# Designing a minibinder for a Chloroflexota response regulator

The target is a response regulator transcription factor from a Chloroflexota bacterium.

Target sequence: MGRVKDHHAAVRSRAGPVRVLIVEDVADLRDFYAILLREEGYECACATDGSDALRWLSWDPDVILLDLMMPVMDGYEFYARFRDLPGEHPPVIVVSAVAPRRTELPGVHATLPKPFEFTQLLHRVAAATHAAAAS

Starting binder: EETLLQALVVADFTLDLYESPDGVFVVRVTTSSSARAFSDEKLQRIARALAQAFLRRNGIDVPGDEVQVSVSKGRLNFDDEPPPFTFEFRRRR

All structures and binding effects described here are computed, not measured.

## V10L

V10, on the binder's first strand, rests against the target's F32 and Y33. Leucine here is predicted to diminish binding. It reaches target F116 too, but binder L8 loses target D28 and F32, so the longer branch may crowd its neighbors. The starting design remains the parent, the best design so far.

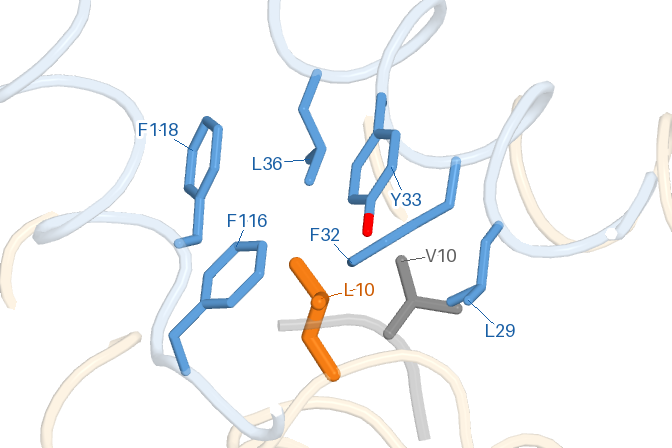
V10L near target F32, Y33 and F116, with the old side chain gray, the new one orange and target residues blue. These views use one predicted model apiece and draw its polar contacts as dashes; the text counts only contacts that most of the models share.

## A49R

A49, on the binder's first helix, grazes target I35. With arginine, predicted affinity is essentially unchanged. A new salt bridge to target E39 is perhaps offset by binder F13 losing target F118, and the parent stays.

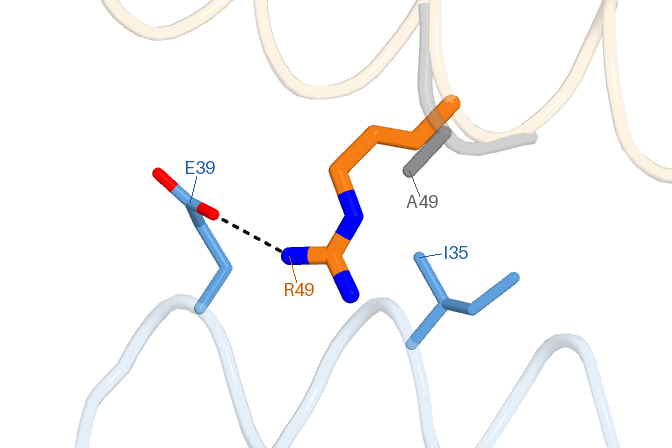
A49R beside target I35 and E39.

## V10F + F38M + A49D

This mutant changes V10 and A49 along with F38, a loop residue touching target E40, F118, T119 and L122. The combination is computed to be favorable and becomes the parent.

F10 spreads across target L29, F32, Y33 and L36, whereas M38 keeps only target F118, and D49 sits near the like-charged target E39. A broad ring covering a hydrophobic patch is a plausible source of the gain, but no substitution is tested alone.

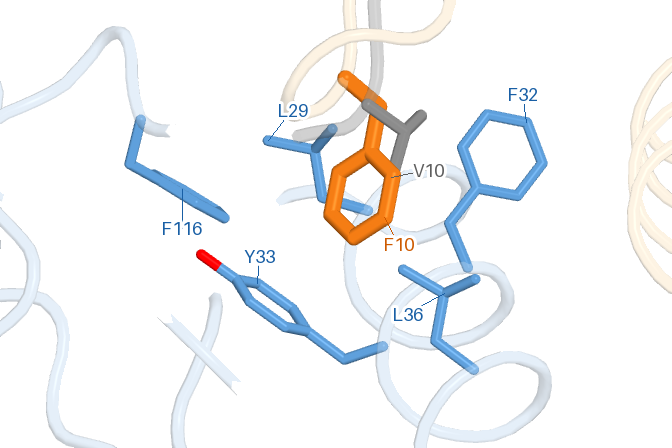
V10F among target L29, F32, Y33, L36 and F116.

## A11Q

The binder's loop residue A11 nestles against target F116 and F118. Glutamine is expected to reduce affinity sharply. The mutant cannot be placed reliably on the target, which suggests there is little room for a long polar side chain here.

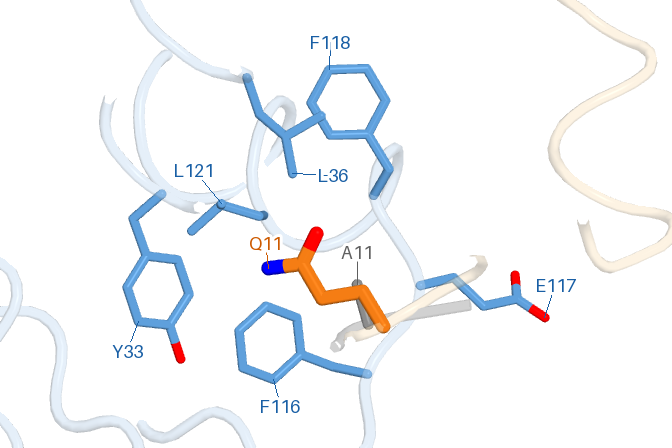
A11Q with target Y33, F116, E117 and F118.

## F13L

F13, on the binder's second strand, contacts target L36 and F118. Leucine is predicted to boost binding and is carried forward.

L13 touches target F32 and F118, and the binder shifts. Its Q6 gains a hydrogen bond to target D28, and its A11 pairs backbone to backbone with target F116. The smaller side chain probably lets these bonds form while keeping the patch hydrophobic.

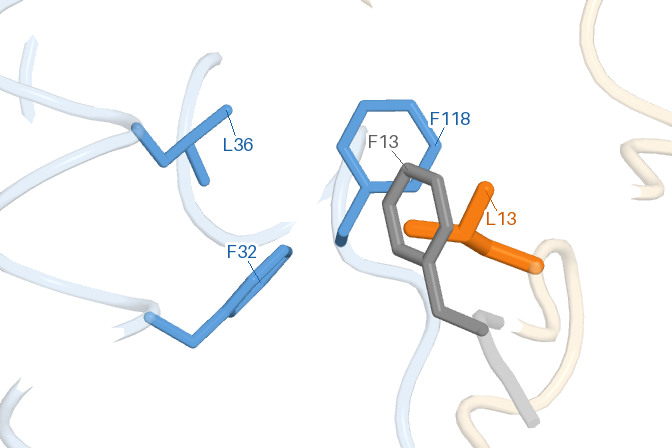
F13L beside target F32, L36 and F118.

## F10L + V24S + P82I

In the new parent, F10 touches target F32 and F116, P82 touches target P115, and V24 has no lasting contact. The predicted effect of replacing all three is strongly negative. L10 meets target D28, L29 and F32 but misses F116, and I82 lets go of P115. Either loss could contribute.

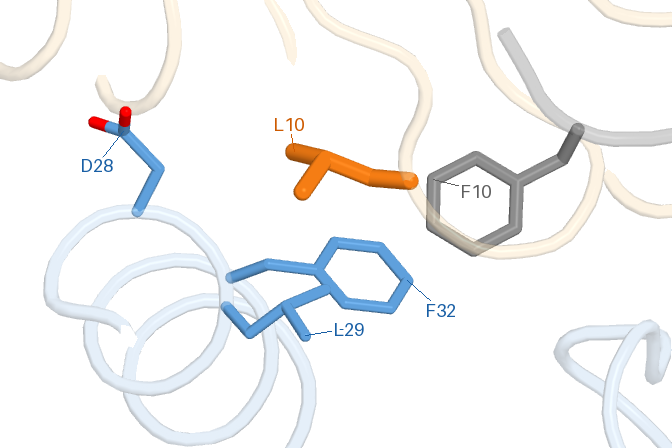
F10L near target D28, L29 and F32, with the old binder overlaid on the new pose.

## A53E

The binder's A53 lies on the helix against target D31. With glutamate, predicted affinity is much lower. E53 adds contacts with target F32 and I35 but brings negative charge next to D31. Repulsion and bulk may explain why the binder shifts and its Q6 and A11 hydrogen bonds disappear.

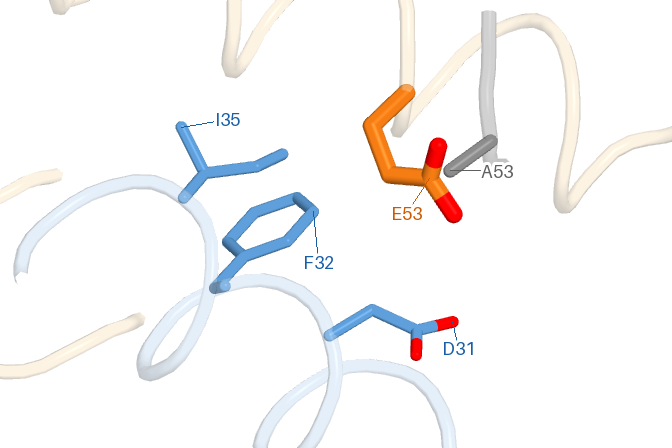
A53E beside target D31, F32 and I35.

## T31V

T31, on the binder's third strand, just brushes target F118. Swapping its hydroxyl for valine's methyl is computed to be unfavorable. V31 makes no consistent contact, and binder D12 loses its hydrogen bond to the target T119 backbone, suggesting an indirect effect.

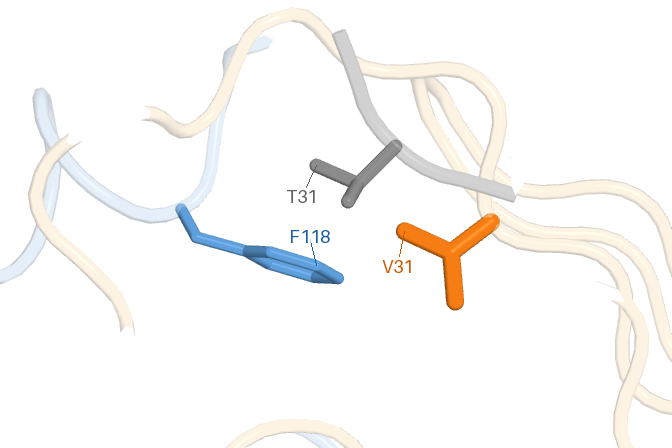
T31V near target F118.

## F10L + L13F + F78E

Binder F10 and L13 share target F32 and touch F116 and F118 respectively, while binder F78 is off the interface. This mutant is predicted to diminish binding greatly. L10 keeps only F32, F13 retains both partners, and binder D12 loses its hydrogen bonds to target T119. Exchanging the ring and the leucine may misalign the loop between them.

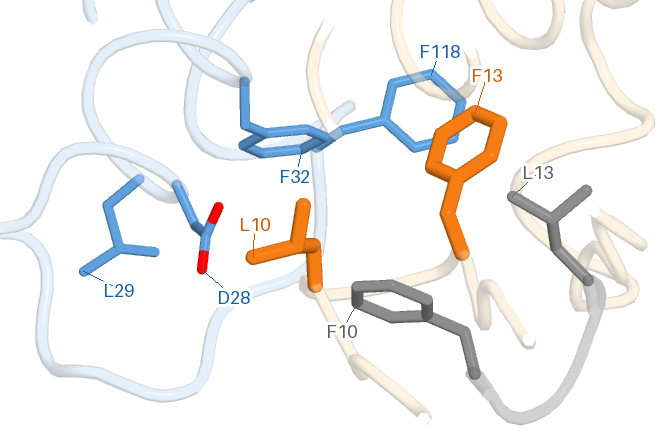
F10L + L13F near target F32 and F118, with the old binder overlaid on the new pose.

## F10Y + D12E + R57Y

Alongside F10, this mutant replaces D12, which hydrogen-bonds to target F118 and T119, and R57, which forms salt bridges with target D28 and D31. It is computed to be highly unfavorable, and no dependable binding geometry emerges. Glutamate may overshoot aspartate's hydrogen bonds, and tyrosine lacks arginine's charge, but the effects cannot be separated.

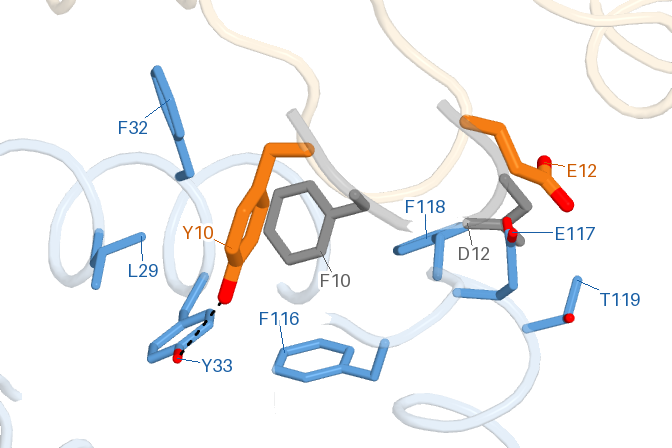
F10Y + D12E with target F32, F116, E117, F118 and T119.

## K73R

K73, on the binder's fourth strand, has no regular partner on the target. Arginine is expected to enhance affinity and joins the parent. It also stays off the target, so the contacts do not explain the gain.

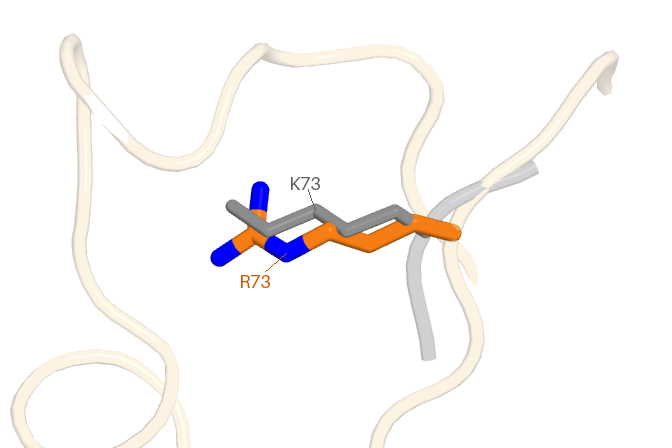
K73R, with no target residue close enough to draw.

## Q6R + D49V + R57F

Binder Q6 hydrogen-bonds to target D28, D49 leans on target I35, and R57 pairs with target D28 and D31. Predicted affinity is far lower for this mutant. The binder shifts: V49 keeps I35, R6 disengages, and F57 touches the aspartates without balancing their charge. Losing polar partners for this acidic patch is the likely cost.

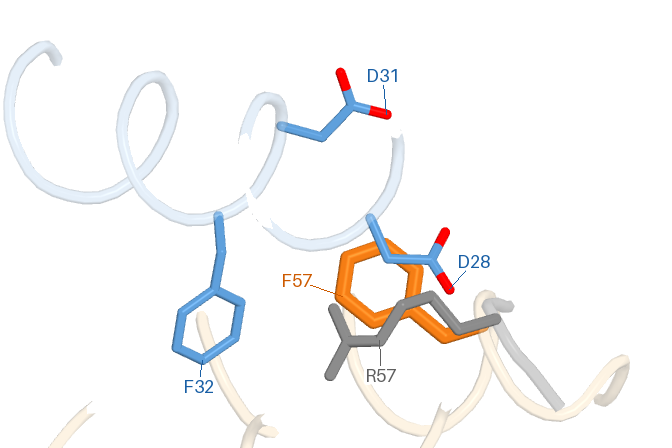
R57F near target D28, D31 and F32, with the old binder overlaid on the new pose.

## F10L + D40E + Q52E

The parent's F10 now touches target L29, F32 and F116, while its D40 and Q52 make no lasting contact. Together, the substitutions are expected to reduce affinity substantially. L10 holds only F32, suggesting that leucine cannot cover what the ring does, though the glutamates may also matter.

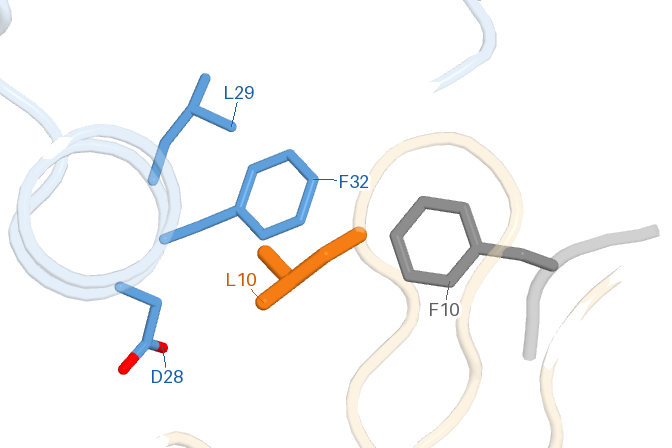
F10L beside target D28, L29 and F32, with the old binder superposed on the new pose.

## E81P

E81 sits in a binder loop without engaging the target. Proline's predicted effect is strongly negative. It makes no contact either, yet binder F10 loses target F116 and the Q6 and A11 hydrogen bonds vanish. A stiffer loop might change how the binder sits.

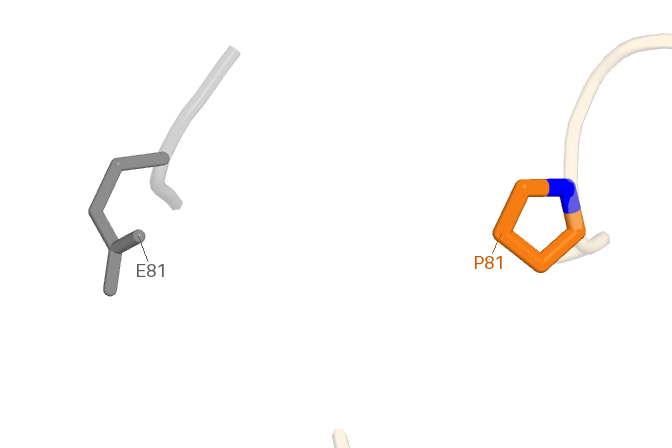
E81P, with the old binder overlaid on the new pose and no target residue nearby.

## L13F + I46F + D49E

Binder L13 touches target F32 and F118, I46 fits against target F32, I35, L36 and E39, and D49 meets target I35. Enlarging all three is predicted to diminish binding severely. No convincing pose is found, possibly because the closely surrounded positions are overfilled.

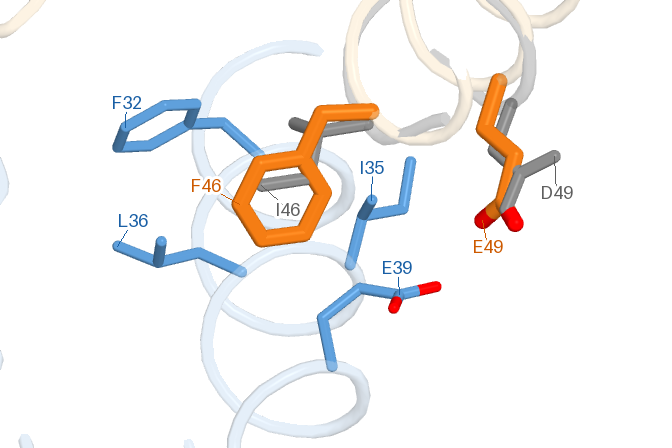
I46F + D49E with target F32, I35, L36 and E39.

## F10R

Here arginine replaces the binder ring lying against target L29, F32 and F116. The substitution is computed to be very unfavorable. The binder's placement becomes uncertain, consistent with the cost of burying a charge among hydrophobic residues.

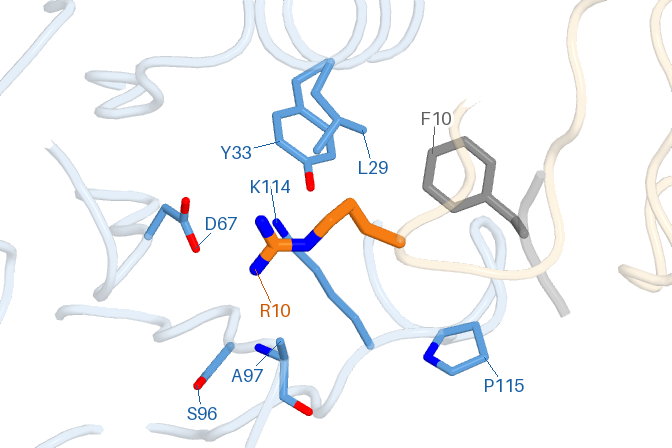
F10R laid onto the parent's pose, near target L29, Y33, D67 and K114.

## L13F + S33V + R36G

Binder L13 and S33 both touch target F118, L13 also meets target F32, and binder R36 has no stable partner. The mutant's predicted affinity is much lower. F13 and V33 keep F118, but F13 misses F32, and hydrogen bonds to the target F116 and T119 backbones are lost. The binder's A11–D12 loop may be displaced.

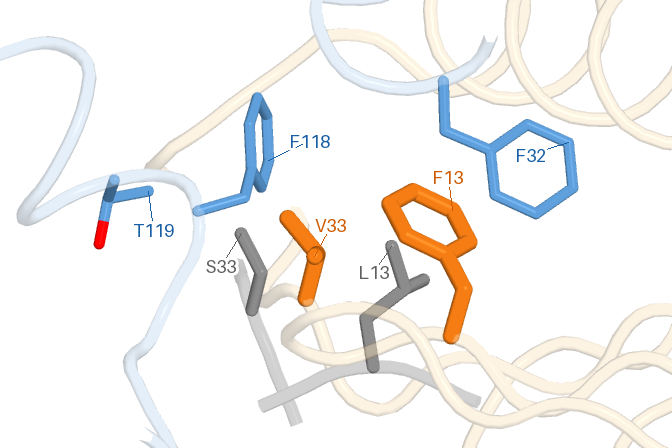
L13F + S33V near target F32, F118 and T119.

## L13F

This time L13, with its contacts to target F32 and F118, changes alone. Phenylalanine is expected to reduce affinity greatly. It touches only F118, and the binder's Q6 and A11 hydrogen bonds, which arrived with leucine, are gone. This supports the idea that the ring is too bulky here.

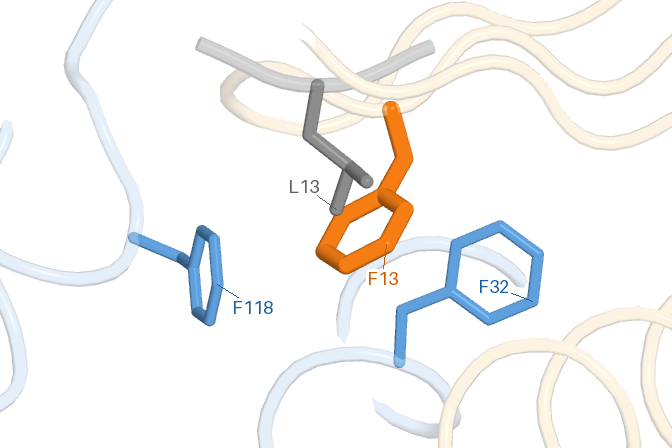
L13F beside target F32 and F118.

## E1G

The binder's first residue makes no sustained contact with the target. With glycine there, the predicted effect is strongly negative. G1 is also off the interface, and although the binder's Q6 and A11 hydrogen bonds are lost, the contacts offer no clear cause.

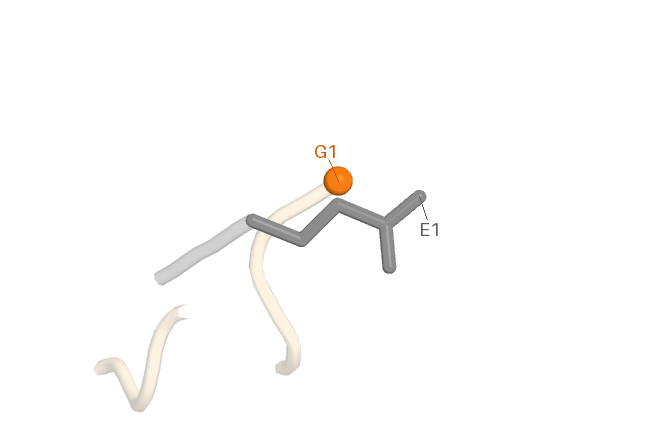
E1G, with no target residue within drawing range.

## What this target wants from a binder

The best design carries V10F + F13L + F38M + A49D + K73R. Its interface is modelled with confidence, and its predicted affinity is far higher than the starting design's.

Final binder: EETLLQALVFADLTLDLYESPDGVFVVRVTTSSSARAMSDEKLQRIARDLAQAFLRRNGIDVPGDEVQVSVSRGRLNFDDEPPPFTFEFRRRR

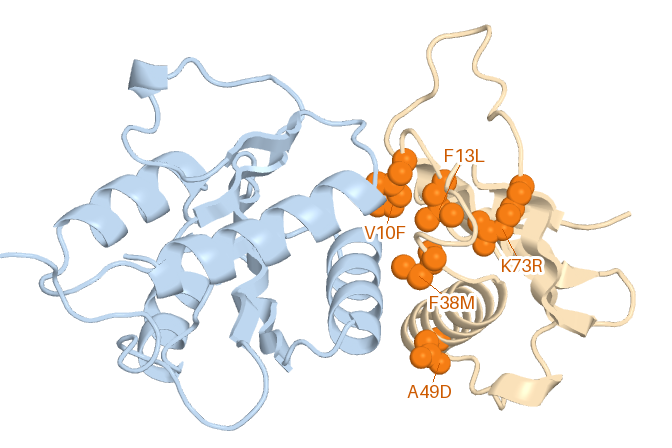
The final complex, with the target pale blue, the binder pale orange and substituted side chains as orange spheres.

The predictions favor closely fitted hydrophobic cover for target L29, F32, F116 and F118. Among the residues tried, that means phenylalanine at binder position 10 and leucine at 13, with the binder's I46 and L50 covering target F32 and I35 from the helix.

Around this core, they favor keeping the polar contacts. A small A11 pairs with the target F116 backbone, and D12 hydrogen-bonds to target F118 and T119. Binder Q6 and the positive R57 serve the target's acidic D28–D31 patch, while binder K42 and R45, never varied, form salt bridges with target E40 and E39.

They disfavor leucine or arginine at binder position 10, glutamine at 11, phenylalanine at 13 and an acid at 53, as well as the combinations that remove R57. Positions with little or no target contact also deserve care: the predictions prefer E1, T31, R73 and E81 in the binder to the alternatives tried.